# Substitutions in a nanobody designed against a DUF4387 protein

The target is a bacterial DUF4387 domain-containing protein.

Target sequence: MSQTLADIAPVIRSKNAGPTLLTIDVMFKDSAAYRRGLAAVTRDTVAKLYGLEPGAVKLAPYPPALALKITIPRLVTAGSPGDRDVYGAQQHAPLLTVPA

Starting nanobody, numbered sequentially along the chain: QVQLVESGGGSVQAGGSLRLSCAASGQISTLEAAGWFRQAPGKEREGVAALRVSDGSTYYADSVKGRFTVSLDNAKNTVYLQMNSLKPEDTALYYCAATNPDVLTVDSDLYYPYWGQGTQVTVSA

Structure prediction before any mutation:
């Protein structure tokens, strides 16, 4: 049975980092899941999901919390016309099905 | 899928030198950092050296600084650990590790999802 990021990371959530950036926190259930997540989440994978160049993706592992922080540009500036998620709370959804 | 294979371990007298190799194969284009770890009998595994692939920056544990050098041959997809002025306390099973983020640390083995099987280094007095 194939697992996804959502299966091994009980918390995946996004929020704004200022008006032009989005952070996505991925918190893994244990150290084995964490290692699988670090193997599965690459700059290339995130870039494809969000229509970005890989260089625009920042990955910051934080082992003490078994967490990975992903920072990317927002495609729509927070609070601007066309923004459907002012606080950036729903923009992690493309990551939920990443194979892990 | 990434595979890491260490080689170059062996026995040497104190003051000698060895060069360890770590050949990477598989889907390695996303790997941005490599590290060397070691584990002596009865001790916890400890970080030895790290290398950032993008710019070749290196980090060394204090116990090996000035004696060990980590380097990368991109053409061969191989990371090396040159170990000079070896001491009996360097005796350990040495592991190569790699990870996708461009970290420059070996503070924790949790940064590294990919590991080799290890190669033994034995330094006799």
């Amino acid at each position: 049975m194939s697992q996804t990021l959502a299966d091994i990371a009980p918390v995946i959530r996004s929020k704004n980092a200022g008006p032009t950036l989005l952070t996505i926190d991925v918190m893994f259930k244990d150290s084995a899941a964490y290692r699988r997540g670090l193997a599965a989440v690459t700059r290339d994978t995130v870039a494809k999901l969000y229509g970005l160049e890989p260089g625009a993706v920042k990955l910051a592992p934080y082992p003490p919390a078994l967490a990975l922080k992903i920072t990317i540009p927002r495609l729509v500036t927070a609070g601007s016309p066309g923004d459907r998620d002012v606080y950036g709370a729903q923009q992690h959804a493309p990551l939920l099905t990443v194979p892990a | 899928q990434v595979q890491l294979v260490e080689s170059g371990g062996g026995s040497v007298q104190a003051g000698g030198s060895l060069r360890l190799s770590c050949a990477a194969s598989g889907q390695i284009s996303t790997l941005e950092a490599a590290g060397w770890f070691r584990q002596a009998p009865g001790k916890e595994r400890e970080g030895v050296a790290a290398l950032r692939v993008s710019d070749g920056s290196t980090y060394y544990a204090d116990s090996v600084k000035g004696r060990f050098t980590v380097s990368l041959d991109n053409a061969k997809n191989t990371v090396y650990l040159q170990m000079n002025s070896l001491k009996p306390e360097d005796t350990a099973l040495y592991y190569c590790a790699a990870t996708n983020p461009d970290v420059l640390t070996v503070d924790s083995d949790l940064y590294y999802p990919y590991w080799g099987q290890g190669t033994q280094v034995t330094v006799s007095a």

None of these binders has been made or assayed, so all structures and binding effects are predictions.

## Y111S

Problem: What happens when the binder's CDR3 residue Tyr111 becomes serine?

Solution: Computed binding goes down, and the parent sequence stays. Tyr111 lies against the target's Pro61 and Pro63, whereas the variant cannot be placed reliably. Aromatic rings stack well on prolines, and serine is probably too small to cover them.

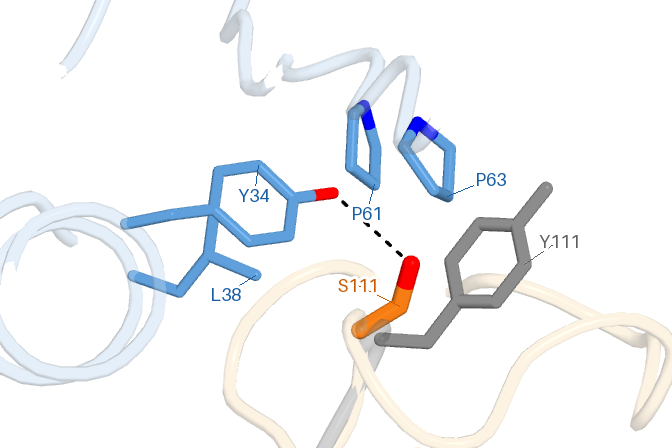
Y111S beside Tyr34, Leu38, Pro61 and Pro63, with the old side chain gray, the new one orange and target residues blue. Each close-up shows one of several predicted models, with close polar atoms joined by dashes; the text goes by what most predictions agree on, which may be fewer bonds.

## L110I

Problem: Can isoleucine stand in for its isomer, Leu110, in the binder's CDR3?

Solution: With L110I, computed binding falls sharply. Leu110 rests on the target's Ser31, Tyr34 and Pro63, but the variant finds no dependable position. Isoleucine is similarly hydrophobic yet branches closer to the backbone, which may spoil the fit.

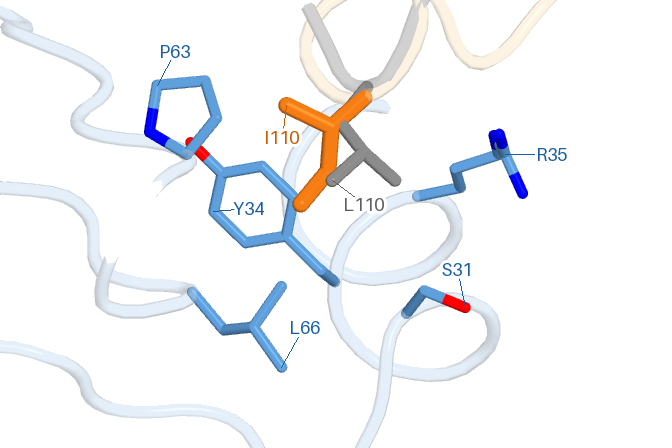
L110I, overlaid on the earlier design's pose, near the target's Ser31, Tyr34 and Pro63.

## Y114F

Problem: What does removing the hydroxyl from the binder's CDR3 residue Tyr114 do?

Solution: Computed binding goes up, making Y114F part of the parent sequence. Both rings touch Ala39 on a target helix, so the contacts alone do not explain the gain. A wholly nonpolar ring may suit alanine's methyl group better.

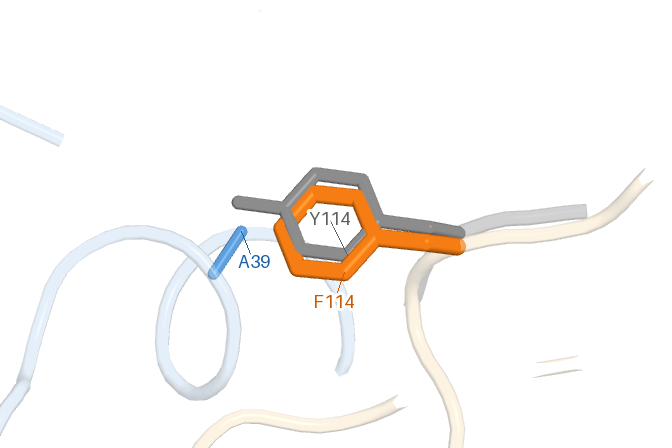
Y114F beside the target's Ala39.

## N100A/V103N

Problem: How does the binder fare with Asn100 shortened to alanine and Val103 changed to asparagine, both in CDR3?

Solution: The pair brings a large drop in computed binding. In the parent sequence, Asn100 hydrogen-bonds to the backbone of the target's Leu38 and Ala39 and touches Thr42, while Val103 meets Pro61. The variant's placement is uncertain. Alanine cannot make side-chain hydrogen bonds, and asparagine is polar for a proline surface, so either could be responsible.

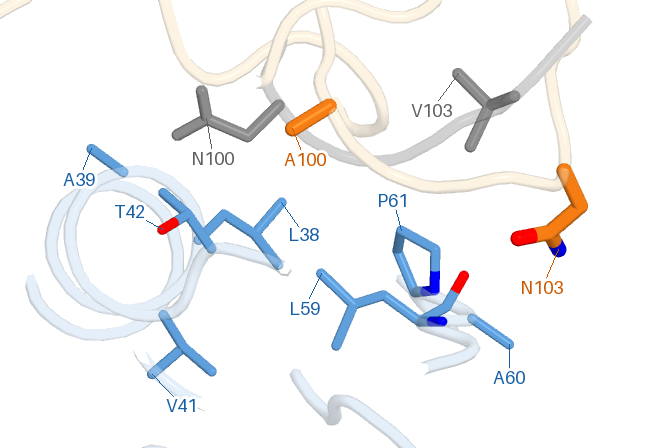
N100A/V103N near the target's Leu38, Ala39, Thr42 and Pro61.

## Y111H

Problem: What if the binder's Tyr111 becomes histidine, another aromatic residue?

Solution: Computed binding goes far down. No trustworthy pose replaces the one with tyrosine against the target's Pro61 and Pro63. Histidine's ring is smaller and more polar, suggesting that aromatic character alone is not enough.

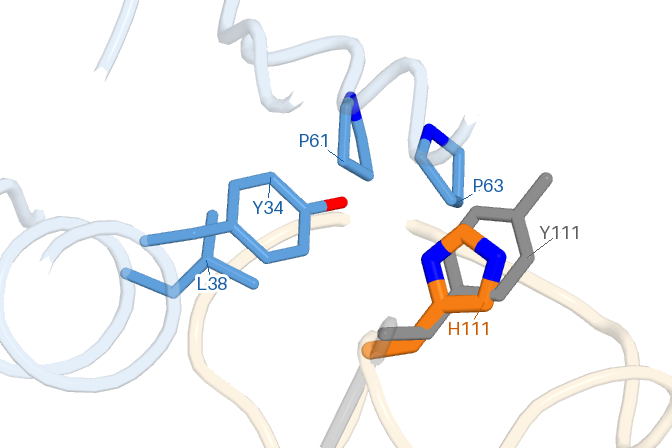
Y111H near the target's Pro61 and Pro63.

## T30S/P101A

Problem: What follows from trimming the binder's Thr30 in CDR1 to serine and Pro101 in CDR3 to alanine?

Solution: Together they raise computed binding, and both join the parent sequence. Thr30 touches the target's Thr42 and Asp44; Ser30 keeps the first contact and hydrogen-bonds to Asp44. Ala101 meets the target's strand residues Leu59 and Pro61 as proline does, while binder Pro113 loses touch with target Arg35. The new hydrogen bond or a freer CDR3 backbone could help, but neither substitution is tried alone.

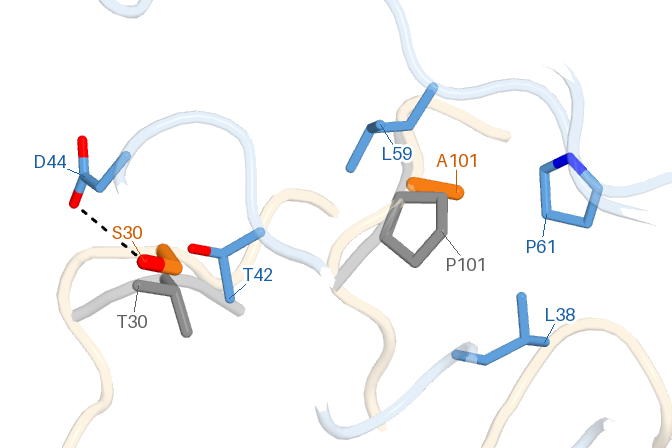
T30S/P101A with the target's Thr42, Asp44, Leu59 and Pro61.

## Y111W/F114N

Problem: How does the binder respond to tryptophan for Tyr111 and asparagine for Phe114?

Solution: Here computed binding drops steeply. The old rings cover the target's Pro61, Pro63 and Ala39, and the variant has no reliable placement. Tryptophan may be too bulky for the prolines, or asparagine too small and polar for Ala39.

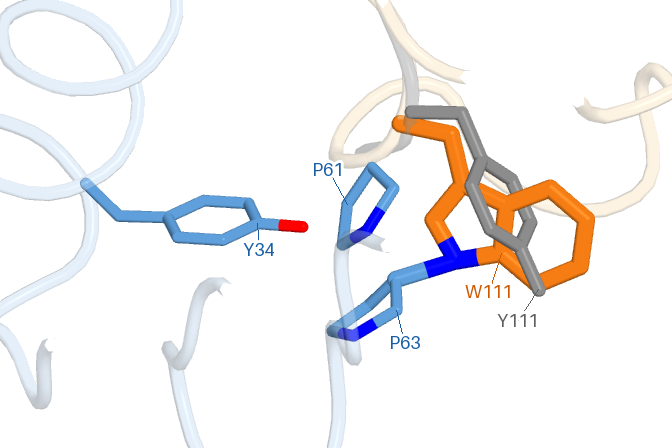
Y111W near the target's Tyr34, Pro61 and Pro63.

## N100V/Y111H

Problem: What is the effect of valine at binder position 100 together with histidine at 111?

Solution: A large fall in computed binding results. Asn100 now hydrogen-bonds to the target backbone at Leu38, Ala39 and Val41, which valine's side chain cannot do, and Tyr111 covers the two prolines. The variant's pose is unresolved. Because Y111H is already damaging alone, this says little about valine.

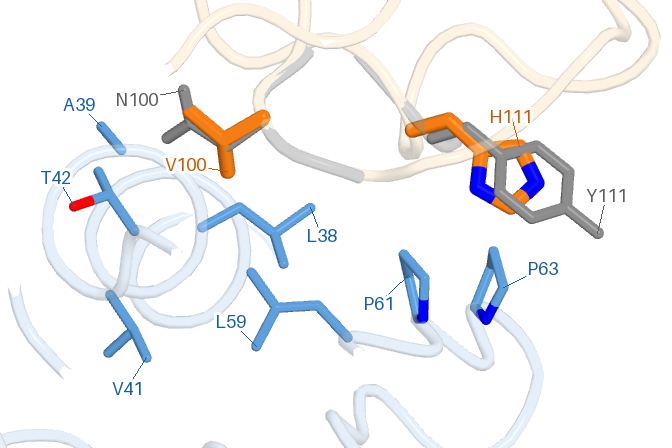
N100V/Y111H near the target's Leu38, Ala39, Val41, Pro61 and Pro63.

## E32D/F114Y

Problem: What happens when the binder's CDR1 residue Glu32 becomes aspartate and Phe114 returns to tyrosine?

Solution: Computed binding goes down substantially. Glu32 forms a salt bridge with the target's Arg43, and Phe114 touches Ala39. Although both substitutions are chemically conservative, the variant cannot be positioned with confidence, and this pair cannot show how much each contributes.

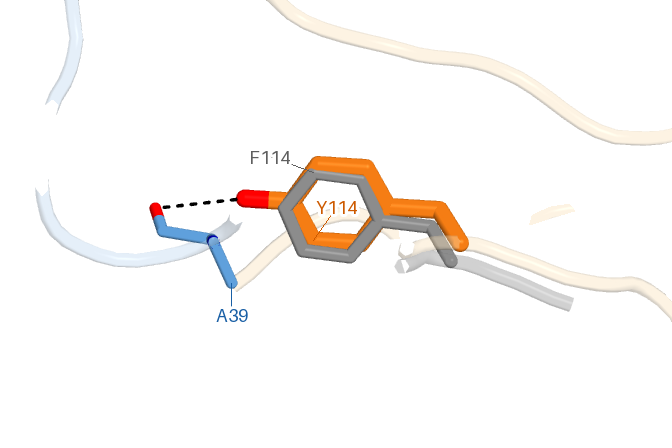
F114Y next to the target's Ala39.

## A101M/P113Y

Problem: What comes of enlarging two binder CDR3 residues, Ala101 to methionine and Pro113 to tyrosine?

Solution: The variant's computed binding is much lower. Ala101 sits against the target's Leu59 and Pro61, and Pro113 against its helical Leu38 and Ala39. No convincing arrangement emerges afterward. Either larger side chain might crowd the target, and losing proline might also loosen the loop.

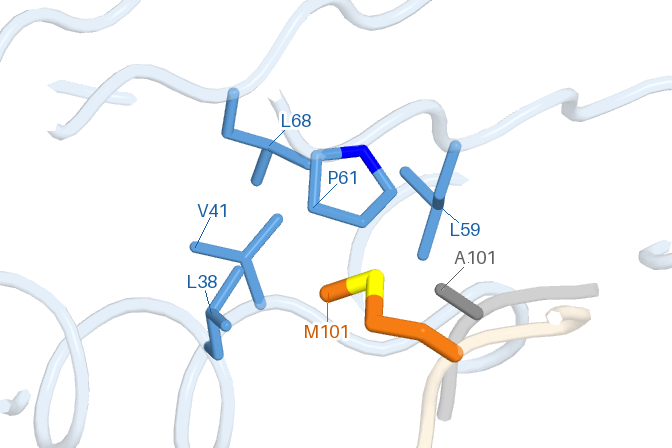
A101M near the target's Leu38, Leu59 and Pro61.

## N100I/Y111W

Problem: How do isoleucine for Asn100 and tryptophan for Tyr111 affect the binder?

Solution: They send computed binding sharply down. The substitutions remove the amide that bonds to the target backbone and enlarge the ring facing Pro61 and Pro63, leaving the pose uncertain. Extra hydrophobic bulk apparently cannot replace these specific fits, though the two effects are inseparable here.

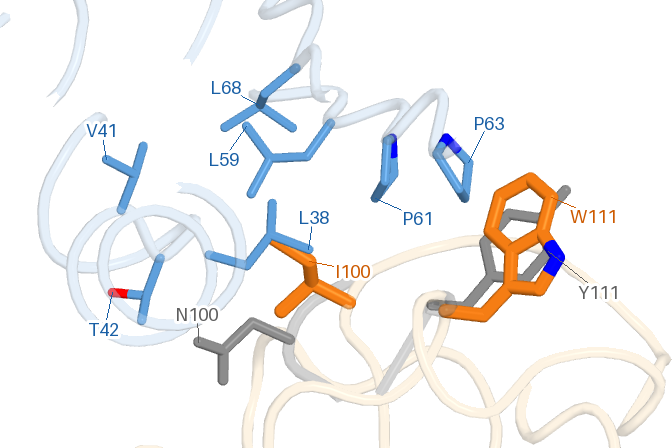
N100I/Y111W near the target's Leu38, Val41, Thr42, Pro61 and Pro63.

## E32Q/P113N

Problem: What if the binder's Glu32 and Pro113 become the amides glutamine and asparagine?

Solution: Computed binding declines greatly. Glutamine lacks the charge that pairs with the target's Arg43, and asparagine is a polar replacement for the ring on Leu38 and Ala39. With no dependable pose for the variant, the cause remains open.

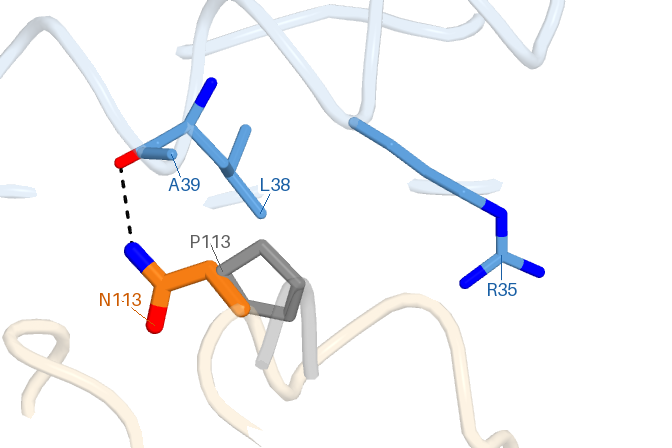
P113N beside the target's Arg35, Leu38 and Ala39.

## E32P/P113R

Problem: How does the binder do with proline replacing Glu32 and arginine replacing Pro113?

Solution: Computed binding goes down by a wide margin. The parent sequence's contacts with the target's Arg43, Leu38 and Ala39 give way to an uncertain placement. Proline could distort CDR1, while arginine brings a long, charged chain to a nonpolar patch near the target's Arg35.

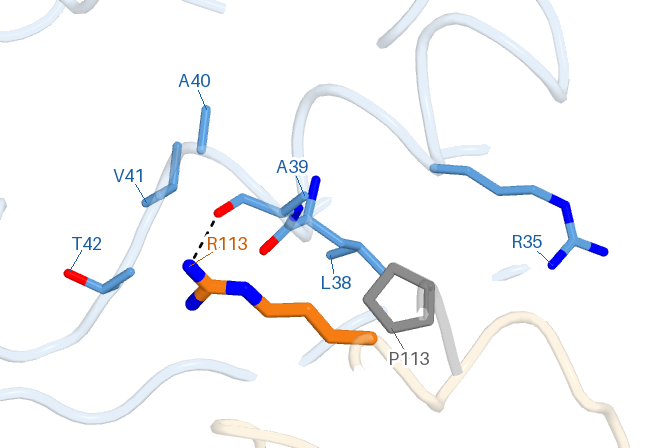
P113R near the target's Arg35, Leu38 and Ala39.

## F114Y

Problem: What does changing only the binder's Phe114 back to tyrosine do?

Solution: It lowers computed binding, so phenylalanine stays. Tyr114 keeps the contact with the target's Ala39 and even adds a hydrogen bond to its backbone. That bond may not repay the cost of taking a polar group out of water, consistent with the earlier gain from Y114F.

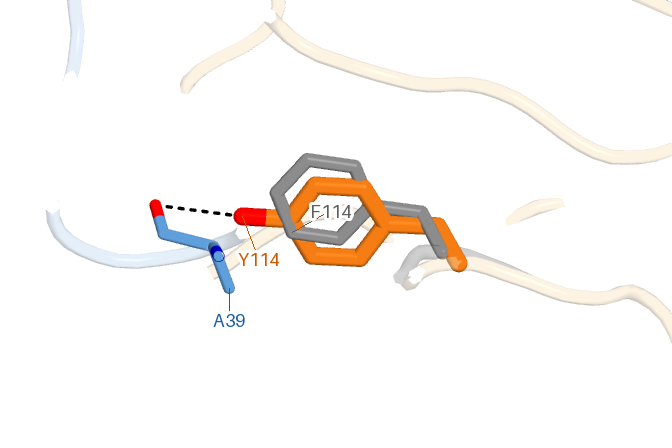
F114Y against the target's Ala39.

## E32D

Problem: What is the effect of shortening the binder's Glu32 to aspartate on its own?

Solution: Computed binding goes down heavily. Asp32 retains the salt bridge to the target's Arg43 but no longer nestles against it. Binder Ser29 and Ser30 gain hydrogen bonds to target Asp44 and Arg43, respectively, and Ser30 leaves Thr42. Binder Asn100 gains contact with target Leu59 but loses its bond to Ala39. The shorter acid may pull the loops into a poorer fit.

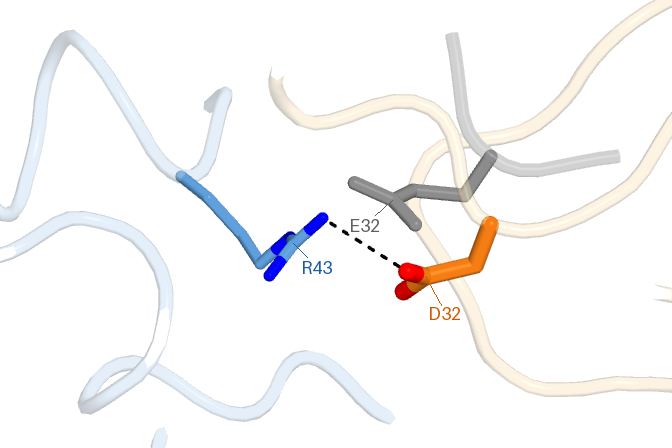
E32D facing the target's Arg43.

## E32Y/L110M

Problem: What happens when the binder's Glu32 becomes tyrosine and Leu110 becomes methionine?

Solution: Computed binding rises, and both substitutions enter the parent sequence. Tyr32 only grazes the target's Arg43, but binder Asp102 takes over the salt bridge and meets target Lys58, while the backbone of binder Asn100 also bonds to Arg43. Like leucine, Met110 touches the target's Tyr34 and Pro63 and hydrogen-bonds to Tyr34 through its backbone. The rearrangement around Arg43 or methionine's flexible, unbranched chain may help; neither substitution is isolated.

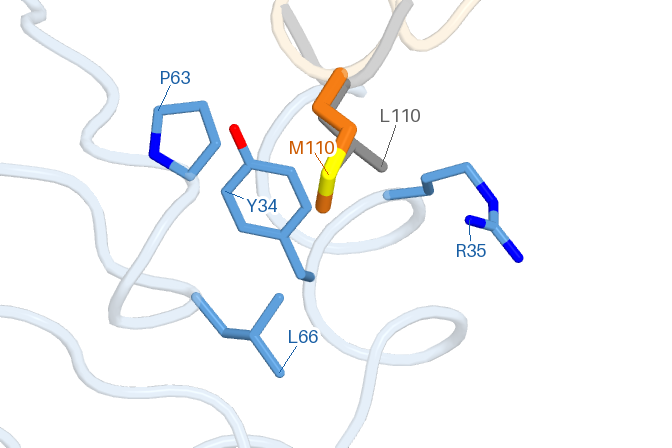
L110M near the target's Tyr34 and Pro63.

## N100D/P113Y

Problem: How does the binder fare with aspartate for Asn100 and tyrosine for Pro113?

Solution: This pair takes computed binding far down, leaving the parent sequence unchanged. Asn100 bonds to the backbone of the target's Leu38 and Ala39, and Pro113 rests on the same residues. The variant cannot be placed reliably. Aspartate's charged side chain cannot donate hydrogen bonds to backbone carbonyls, and tyrosine may crowd the helix.

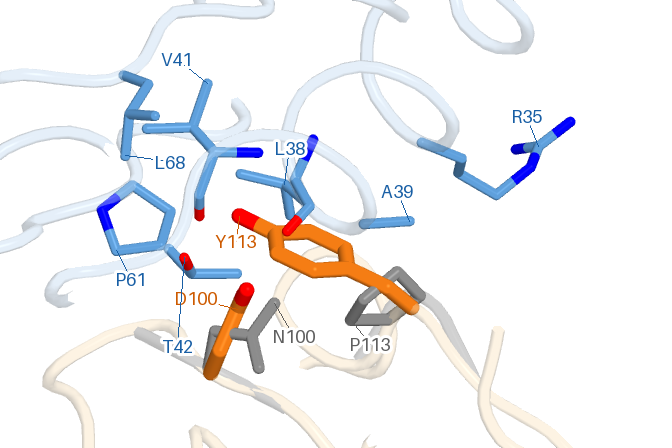
N100D/P113Y, overlaid on the earlier design's pose, near the target's Arg35, Leu38, Ala39 and Thr42.

## What this target wants from a binder

The best design carries T30S/E32Y/P101A/L110M/Y114F. Its computed binding is far above the starting nanobody's, although its predicted interface is only moderately certain.

Final sequence: QVQLVESGGGSVQAGGSLRLSCAASGQISSLYAAGWFRQAPGKEREGVAALRVSDGSTYYADSVKGRFTVSLDNAKNTVYLQMNSLKPEDTALYYCAATNADVLTVDSDMYYPFWGQGTQVTVSA

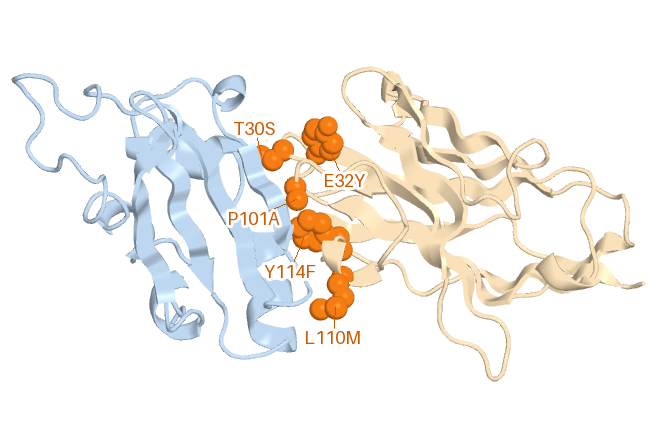
The whole final complex, with the target pale blue, the binder pale orange and side chains that differ from the start as orange spheres.

The predictions favor an interface carried mainly by CDR3. On the target's Tyr34, Pro61 and Pro63, they favor methionine or leucine at binder position 110 and tyrosine at 111, with Val103 alongside. On its Leu38 and Ala39, they favor Asn100 for backbone hydrogen bonds, compact Pro113 and nonpolar Phe114. Every variant altering 100 or 113 fares much worse, though always with a second substitution.

The best model also places small binder side chains at 30 and 101, by the target's Asp44 and Leu59. Target Arg43 pairs with an acid in this model too, but it is binder Asp102, so position 32 need not be charged.

The predictions argue against isoleucine at 110, serine or histidine at 111, aspartate at 32 and tyrosine's hydroxyl at 114. Less certainly, they disfavor tryptophan at 111, bulk at 101, and large or polar residues at 113.